# Side-chain replacements in a minibinder against an apolipoprotein D and lipocalin family protein

The starting design is an 82-residue helical minibinder that rests mainly on its third helix, against strands and loops of an apolipoprotein D and lipocalin family protein.

Target sequence: MKWLIPVLFCCLLSSFKLPNATVEKVDLSQYAGTWYSLYSIPSSYDKGSRETTGKYTWNKSGYYDVVTSYKKPGSEEVHAISSKVYQVPGTNNAQMKAQFLWPFKIDYWVIELASDYSYVVVGHPEHKFLFIMSRKKSIDRKLYSDIVARCEARGYDVSKLTCQNHKE

Starting design: MTIDEFREEAERKIANAKNKEELIEALKEILEMAIEMLEENNDDDDDDDDDDDEFSFAGFIIFLIILSLQMALEELEEEEQQ

Predicted starting complex, target first:
Amino acid sequence: MKWLIPVLFCCLLSSFKLPNATVEKVDLSQYAGTWYSLYSIPSSYDKGSRETTGKYTWNKSGYYDVVTSYKKPGSEEVHAISSKVYQVPGTNNAQMKAQFLWPFKIDYWVIELASDYSYVVVGHPEHKFLFIMSRKKSIDRKLYSDIVARCEARGYDVSKLTCQNHKE
Amino acid sequence: MTIDEFREEAERKIANAKNKEELIEALKEILEMAIEMLEENNDDDDDDDDDDDEFSFAGFIIFLIILSLQMALEELEEEEQQ
Repeated sequence: MKWLIPVLFCCLLSSFKLPNATVEKVDLSQYAGTWYSLYSIPSSYDKGSRETTGKYTWNKSGYYDVVTSYKKPGSEEVHAISSKVYQVPGTNNAQMKAQFLWPFKIDYWVIELASDYSYVVVGHPEHKFLFIMSRKKSIDRKLYSDIVARCEARGYDVSKLTCQNHKE
Repeated sequence: MTIDEFREEAERKIANAKNKEELIEALKEILEMAIEMLEENNDDDDDDDDDDDEFSFAGFIIFLIILSLQMALEELEEEEQQ
């Protein structure tokens, strides 16, 4: 049955699964600095955002101070919002917690990280959100396609990813 | 209302809650405020372009706040039922 073989092969590929797990470790000094936010889910809430960047500055009290800057559609006005990102002890800094509203924190899992820290993928233990950040304003199309495929295999709904524009 | 104004009001409500029941009610009020802000911040009136870039990053932050509130409420209400 030549038709059954192709169908079965496609089903197996579409069922491919990876664990939703963090990287083994994150070096806090190399993770610090500026990240360009390139893609995120859910897309309906940040669709149309432009030039979003997060500046991660280490605070001696043991967390990152994060200043996120962005522009709204059709405007050159820069908006900024401050937050904190804490490390979870015992996780080699691969699990963090973001705080946007005191005192509540949300899980911030580093699920992919380039060995040269050129890009990072941040997710959530329950797949509630995903975002892709880079040290550059864009990433290679092939790299993006590979990242998306792995995120889908980890259980994220990648059909909702939103691309942000960054002007040179 | 800006995100900073929202956060100040929300944190004030949280700080004023004197017990678990008042905290649950405060979080429910804050959640309603955040949902209303998310609907305003999505800027649906200008969505005539088919470009996926029509919304503000402020909306993503509000979504993350809503998520944290929902998780906090779920935990508190589970404790109440025990």

On the third helix, binder residues Phe57, Phe60, Ile61 and Leu64 cover a largely hydrophobic surface that includes the target's Pro42, Tyr70, Ile81 and Phe100. The first helix lies along the target loop from Phe100 to Phe104, where the binder's Arg7 and Glu11 form backbone hydrogen bonds.

All structures and binding outcomes here are computed, not measured. Each candidate is compared with the best design so far, called the parent.

## 1. Binder positions 11, 54 and 56

With alanine in place of Glu11, methionine in place of Glu54 and tyrosine in place of Ser56, predicted binding is weaker. Met54 and Tyr56 reach the target's His79 and Pro73, but Ala11 gives up packing on its Leu101 and Trp102 and the hydrogen bond to the Trp102 backbone. The binder also shifts, suggesting that the new contacts compensate poorly for the lost anchor.

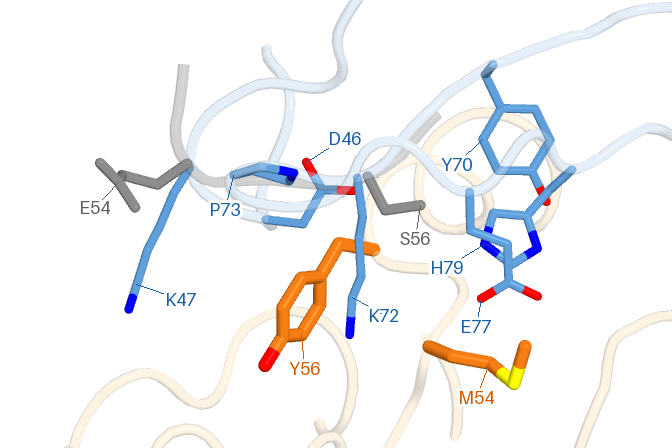
Tyrosine in place of Ser56 and methionine in place of Glu54 near target Pro73 and His79, with old side chains gray, new ones orange and target residues blue. These views use one predicted model apiece and draw its polar contacts as dashes; the description keeps to bonds found in a majority of the models.

## 2. Binder positions 61 and 63

Phenylalanine in place of Ile61 and glutamine in place of Phe63 give a predicted gain. Phe61 keeps the target's Ile81 and Phe100 and extends to its Ser83. Gln63 still touches target Pro42, trading packing on Tyr45 for a hydrogen bond to the Ser43 backbone. Fuller packing and a polar partner for the loop could both contribute. This candidate becomes the parent.

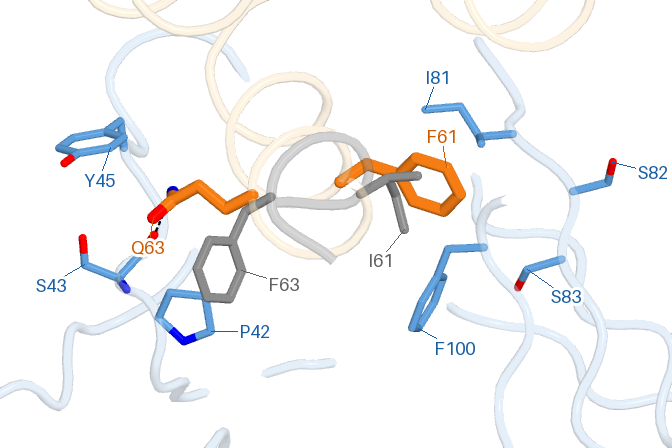
Phenylalanine in place of Ile61 and glutamine in place of Phe63, with target Pro42, Ser43, Ile81, Ser83 and Phe100.

## 3. Binder positions 10, 11 and 64

Isoleucine in place of Ala10, valine in place of Glu11 and tyrosine in place of Leu64 bring a large predicted loss, and no reliable placement is found. Valine cannot make Glu11's side-chain hydrogen bond to target Trp102, and tyrosine may be too bulky for Leu64's space among target Pro42, Phe100 and Phe131.

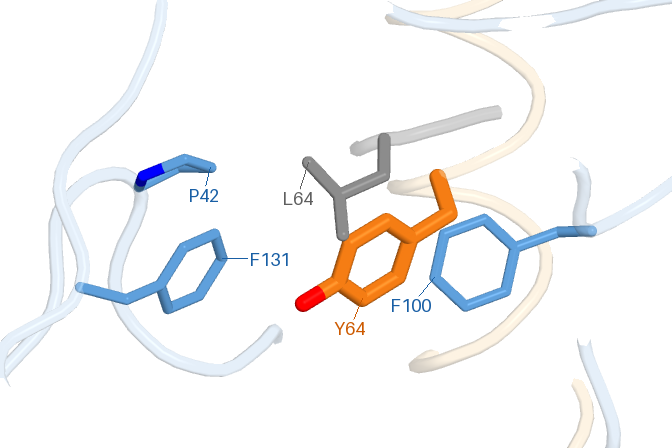
Tyrosine in place of Leu64, with target Pro42, Phe100 and Phe131.

## 4. Binder positions 54, 63 and 69

Computed binding falls sharply with arginine in place of both Glu54 and Gln63 and phenylalanine in place of Leu69, leaving the pose uncertain. In the parent, Gln63 bonds to the target's Ser43 backbone and Leu69 rests on its Leu101. Larger side chains might crowd either site, but the cause is unresolved.

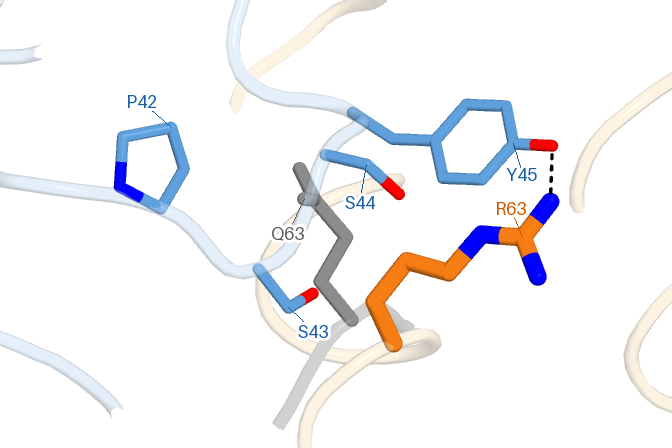
Arginine in place of Gln63, beside the target loop from Pro42 to Tyr45.

## 5. Binder positions 57 and 71

Isoleucine in place of Phe57 and glutamate in place of Met71 leave predicted binding about the same. Ile57 keeps target Tyr70 but loses Ser49, Thr52, Thr68 and Ile81. Glu71, where methionine only grazed the target's His124, hydrogen-bonds to it and forms a salt bridge with target Lys128, though near the like-charged Glu126. These effects may cancel, and the parent is retained.

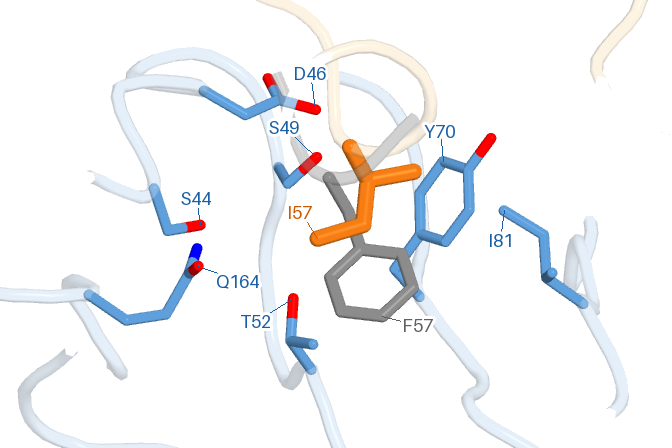
Isoleucine in place of Phe57, with target Ser49, Thr52, Tyr70 and Ile81.

## 6. Binder positions 7, 42 and 60

A candidate with glutamate in place of Arg7, threonine in place of Asn42 and leucine in place of Phe60 is predicted to bind more weakly. Glutamate cannot donate arginine's hydrogen bonds to the backbone of target Ser82 and Phe100, and the binder's Glu11 loses its own bond too. The smaller Leu60 keeps target Pro42 and Ser44 but misses Ser40 and Phe131. Thr42 only brushes target Tyr45.

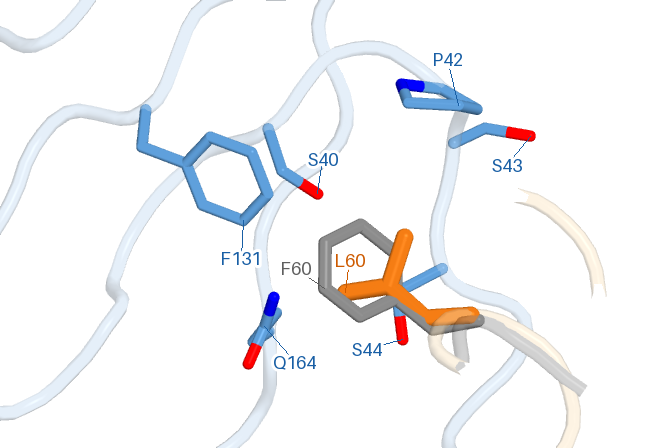
Leucine in place of Phe60, with target Ser40, Pro42, Ser44 and Phe131.

## 7. Binder positions 7 and 64

With serine in place of Arg7 and arginine in place of Leu64, the modelled interaction gets much weaker and no dependable pose emerges. Serine is probably too short to bridge the target's Ser82 and Phe100, while arginine's broad guanidinium group may fit poorly against its Phe100 and Phe131.

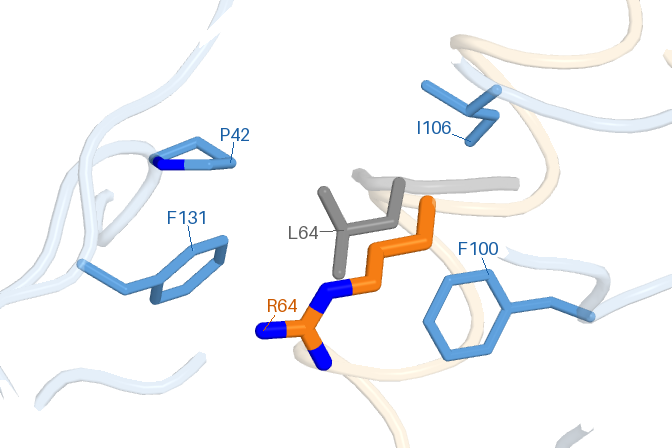
Arginine in place of Leu64, with target Pro42, Phe100, Ile106 and Phe131.

## 8. Binder positions 55, 64 and 68

Computed binding goes up with serine in place of Phe55, lysine in place of Leu64 and threonine in place of Ser68. Position 55 has no lasting target contact before or after. Lys64 leaves the target's Pro42 but stays on Phe100 and Phe131, presumably through its slim hydrocarbon stem. Thr68, larger by a methyl group, keeps target Ile106 and adds Phe104. The binder's Phe60 moves off target Phe131 and now lies on Ser49, Thr52, Thr68 and Tyr70. All three replacements pass into the new parent.

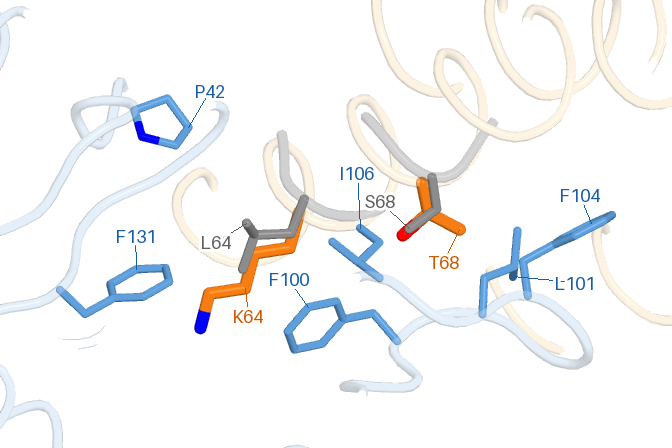
Lysine in place of Leu64 and threonine in place of Ser68, with target Phe100, Phe104, Ile106 and Phe131.

## 9. Binder positions 58 and 67

Valine in place of Ala58 and isoleucine in place of Leu67 produce a predicted loss. Val58 packs against target Tyr70 and Ile81, which alanine scarcely reached. Ile67 keeps target Lys128 but exchanges Ile106 and Phe129 for Pro42, and the binder's Phe60 loses target Ser49, Thr52 and Tyr70. Branching close to the backbone may disturb how the helix sits.

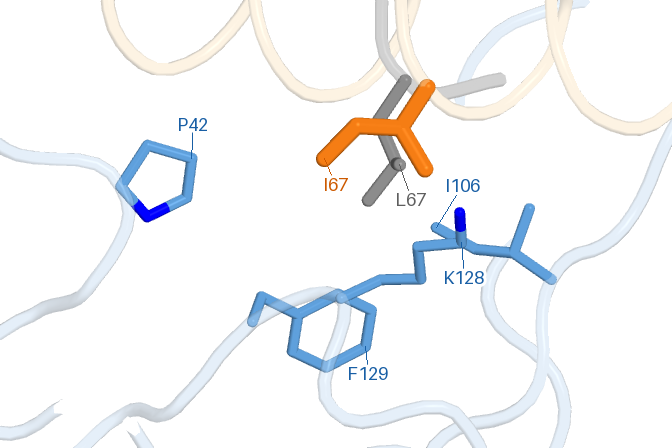
Isoleucine in place of Leu67, with target Pro42, Ile106, Lys128 and Phe129.

## 10. Binder positions 7, 27 and 58

Predicted binding is far weaker with glutamate in place of Arg7, histidine in place of Leu27 and leucine in place of Ala58, and the complex cannot be placed with confidence. Arginine's hydrogen-bond donors are again removed. Histidine is also a more polar partner than leucine for target Phe104, and Leu58 adds bulk near target Tyr70 and Ile81.

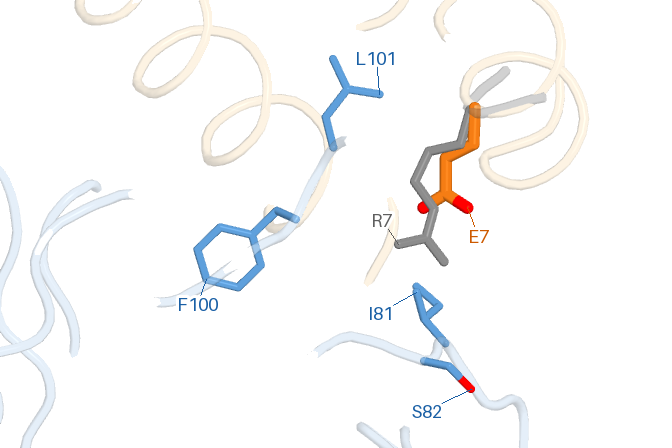
Glutamate in place of Arg7, laid onto the parent's pose, with target Ser82, Phe100 and Leu101.

## 11. Binder positions 14, 42 and 60

Tyrosine in place of both Ile14 and Phe60, with phenylalanine in place of Asn42, lowers computed binding greatly. Tyr14 exchanges target Leu101 for Trp102, and the binder's Glu11 loses its hydrogen bond there. Tyr60 gains a backbone hydrogen bond with target Asp46 but leaves Ser49 and Tyr70. Phe42 touches target Tyr45, as asparagine did. The added bulk may unsettle both main helices.

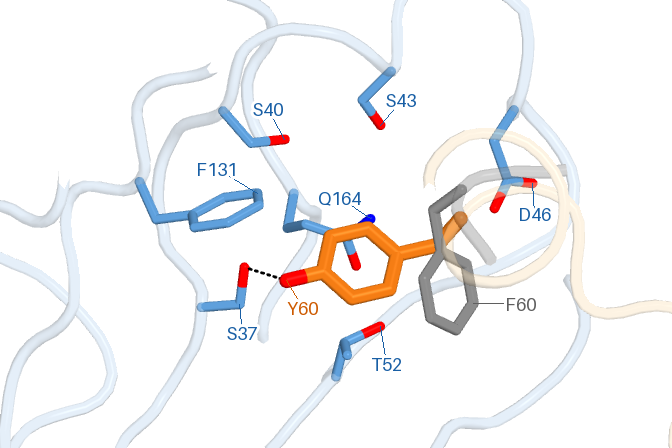
Tyrosine in place of Phe60, with target Ser40, Asp46, Thr52 and Phe131.

## 12. Binder positions 42, 58 and 64

Predicted binding is essentially unchanged with glutamate in place of Asn42, proline in place of Ala58 and leucine in place of Lys64. Glu42 loses target Tyr45, Pro58 packs on target Tyr70 and Ile81, and Leu64 adds target Pro42 and Phe129 to lysine's contacts. This suggests that position 64 does not require a charge. The parent stays.

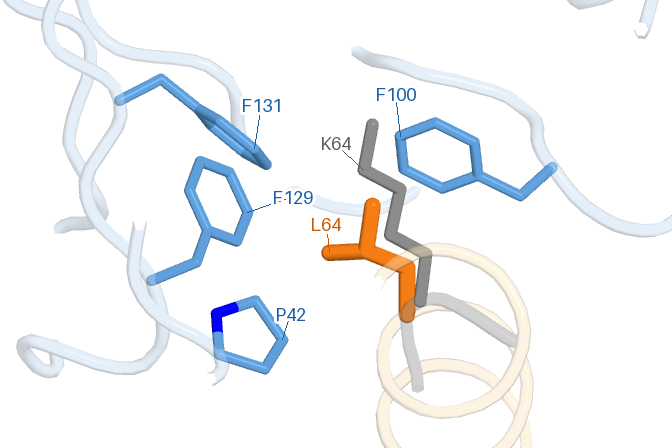
Leucine in place of Lys64, with target Pro42, Phe100, Phe129 and Phe131.

## 13. Binder positions 54, 60 and 63

Asparagine in place of Glu54, arginine in place of Phe60 and lysine in place of Gln63 cause a large predicted loss. Position 54 switches its hydrogen bond from target Tyr70 to Lys72. Arg60 bonds to target Ser44 and Ser49 but abandons Thr52, Thr68 and Tyr70, while Lys63 loses the bond to target Ser43. The new polar contacts appear not to repay the lost packing.

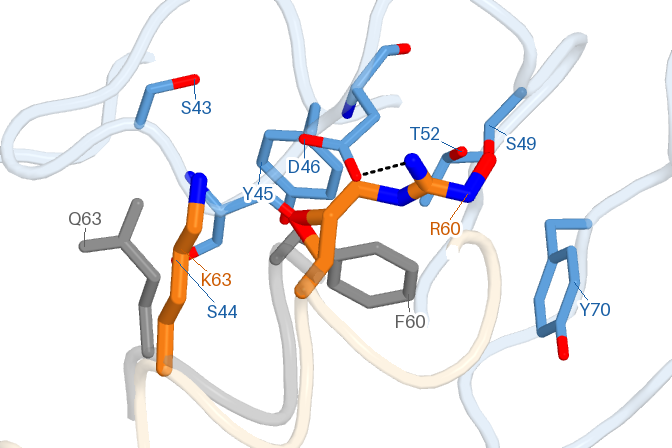
Arginine in place of Phe60 and lysine in place of Gln63, with target Ser43, Ser44, Ser49, Thr52 and Tyr70.

## 14. Binder positions 3, 58 and 59

The modelled interaction weakens greatly with valine in place of Ile3, leucine in place of Ala58 and methionine in place of Gly59. The shorter Val3 loses target Ile81, and neither Leu58 nor Met59 finds a stable target contact. The binder's Leu38 and Asn42 also leave target Tyr45. These contacts only partly explain so large a loss.

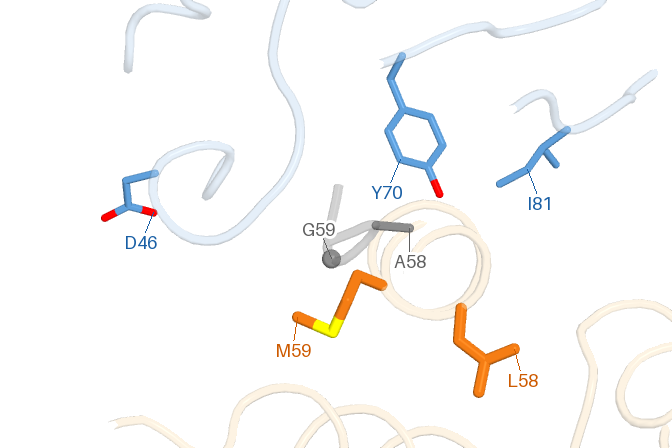
Methionine in place of Gly59 and leucine in place of Ala58, with target Asp46, Tyr70 and Ile81.

## 15. Binder positions 61, 63 and 64

With tyrosine in place of Phe61, lysine in place of Gln63 and leucine in place of Lys64, computed binding goes down. Tyr61 hydrogen-bonds to the target's Phe100 backbone but loses its Ser83. Lys63 keeps the bond to target Ser43, and Leu64 regains target Pro42. Binder residues 38, 42 and 63 all lose target Tyr45, which may outweigh the additions.

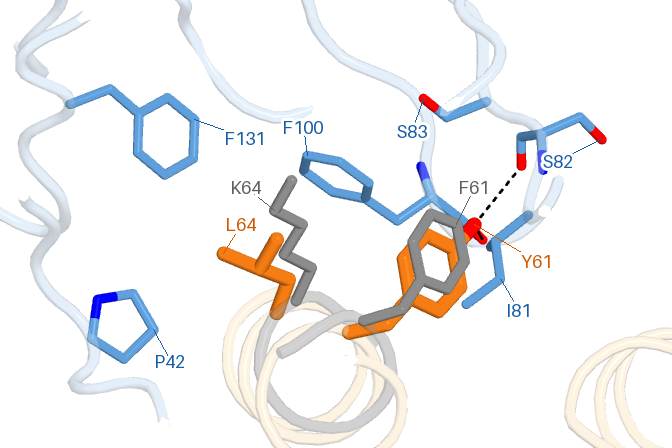
Tyrosine in place of Phe61 and leucine in place of Lys64, with target Pro42, Ile81, Ser83, Phe100 and Phe131.

## 16. Binder positions 14, 44 and 61

A candidate with leucine in place of Ile14, glutamate in place of Asp44 and isoleucine in place of Phe61 is predicted to bind much more weakly. Leu14 loses target Leu101, Pro103 and Phe104, and Glu44 loses aspartate's faint contact with target Lys47. Ile61 holds target Phe100 but not Ile81 or Ser83. The binder shifts, plausibly because two hydrophobic anchors loosen together.

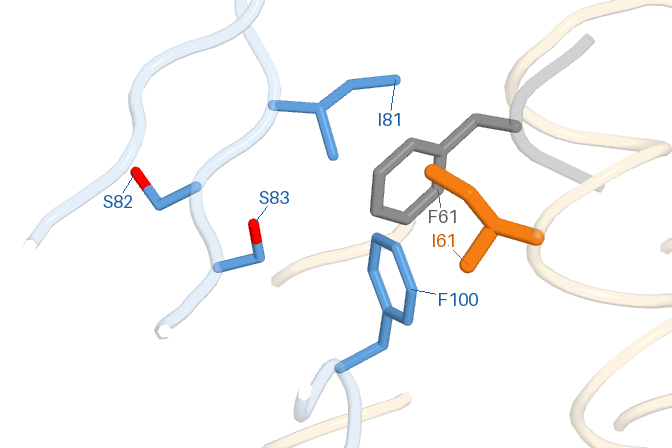
Isoleucine in place of Phe61, with target Ile81, Ser82, Ser83 and Phe100.

## The resulting design and what the target favors

Candidate 8 is the best overall, carrying Ser55, Phe61, Gln63, Lys64 and Thr68. It is predicted to bind much more tightly than the starting design, with a confidently modelled interface.

Final design: MTIDEFREEAERKIANAKNKEELIEALKEILEMAIEMLEENNDDDDDDDDDDDESSFAGFFIQKIILTLQMALEELEEEEQQ

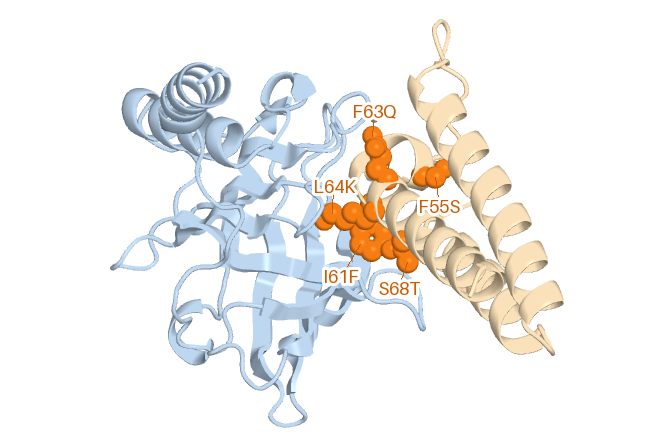
The whole final complex, with the target pale blue, the binder pale orange and side chains that differ from the start as orange spheres.

Because replacements came in groups, preferences at single positions are inferences. On the binder's third helix, the predictions favor phenylalanine at 60, against target Thr52 and Tyr70, and at 61, against target Ile81 and Phe100. They favor glutamine at 63 for the target's Ser43 backbone, lysine or leucine at 64 for its Phe100 and Phe131, and leucine at 67 and threonine at 68 beside its Ile106.

On the first helix, they favor Arg7 and Glu11 as hydrogen-bond partners for the target backbone, and isoleucine at 3 and 14 for packing on target Ile81 and the loop from Leu101 to Phe104. They disfavor candidates that give up these anchors, replace Phe60, or put valine or leucine at 58, a positive charge at 63, or tyrosine or arginine at 64. An added hydrogen bond brings no predicted benefit in candidates that also surrender established packing.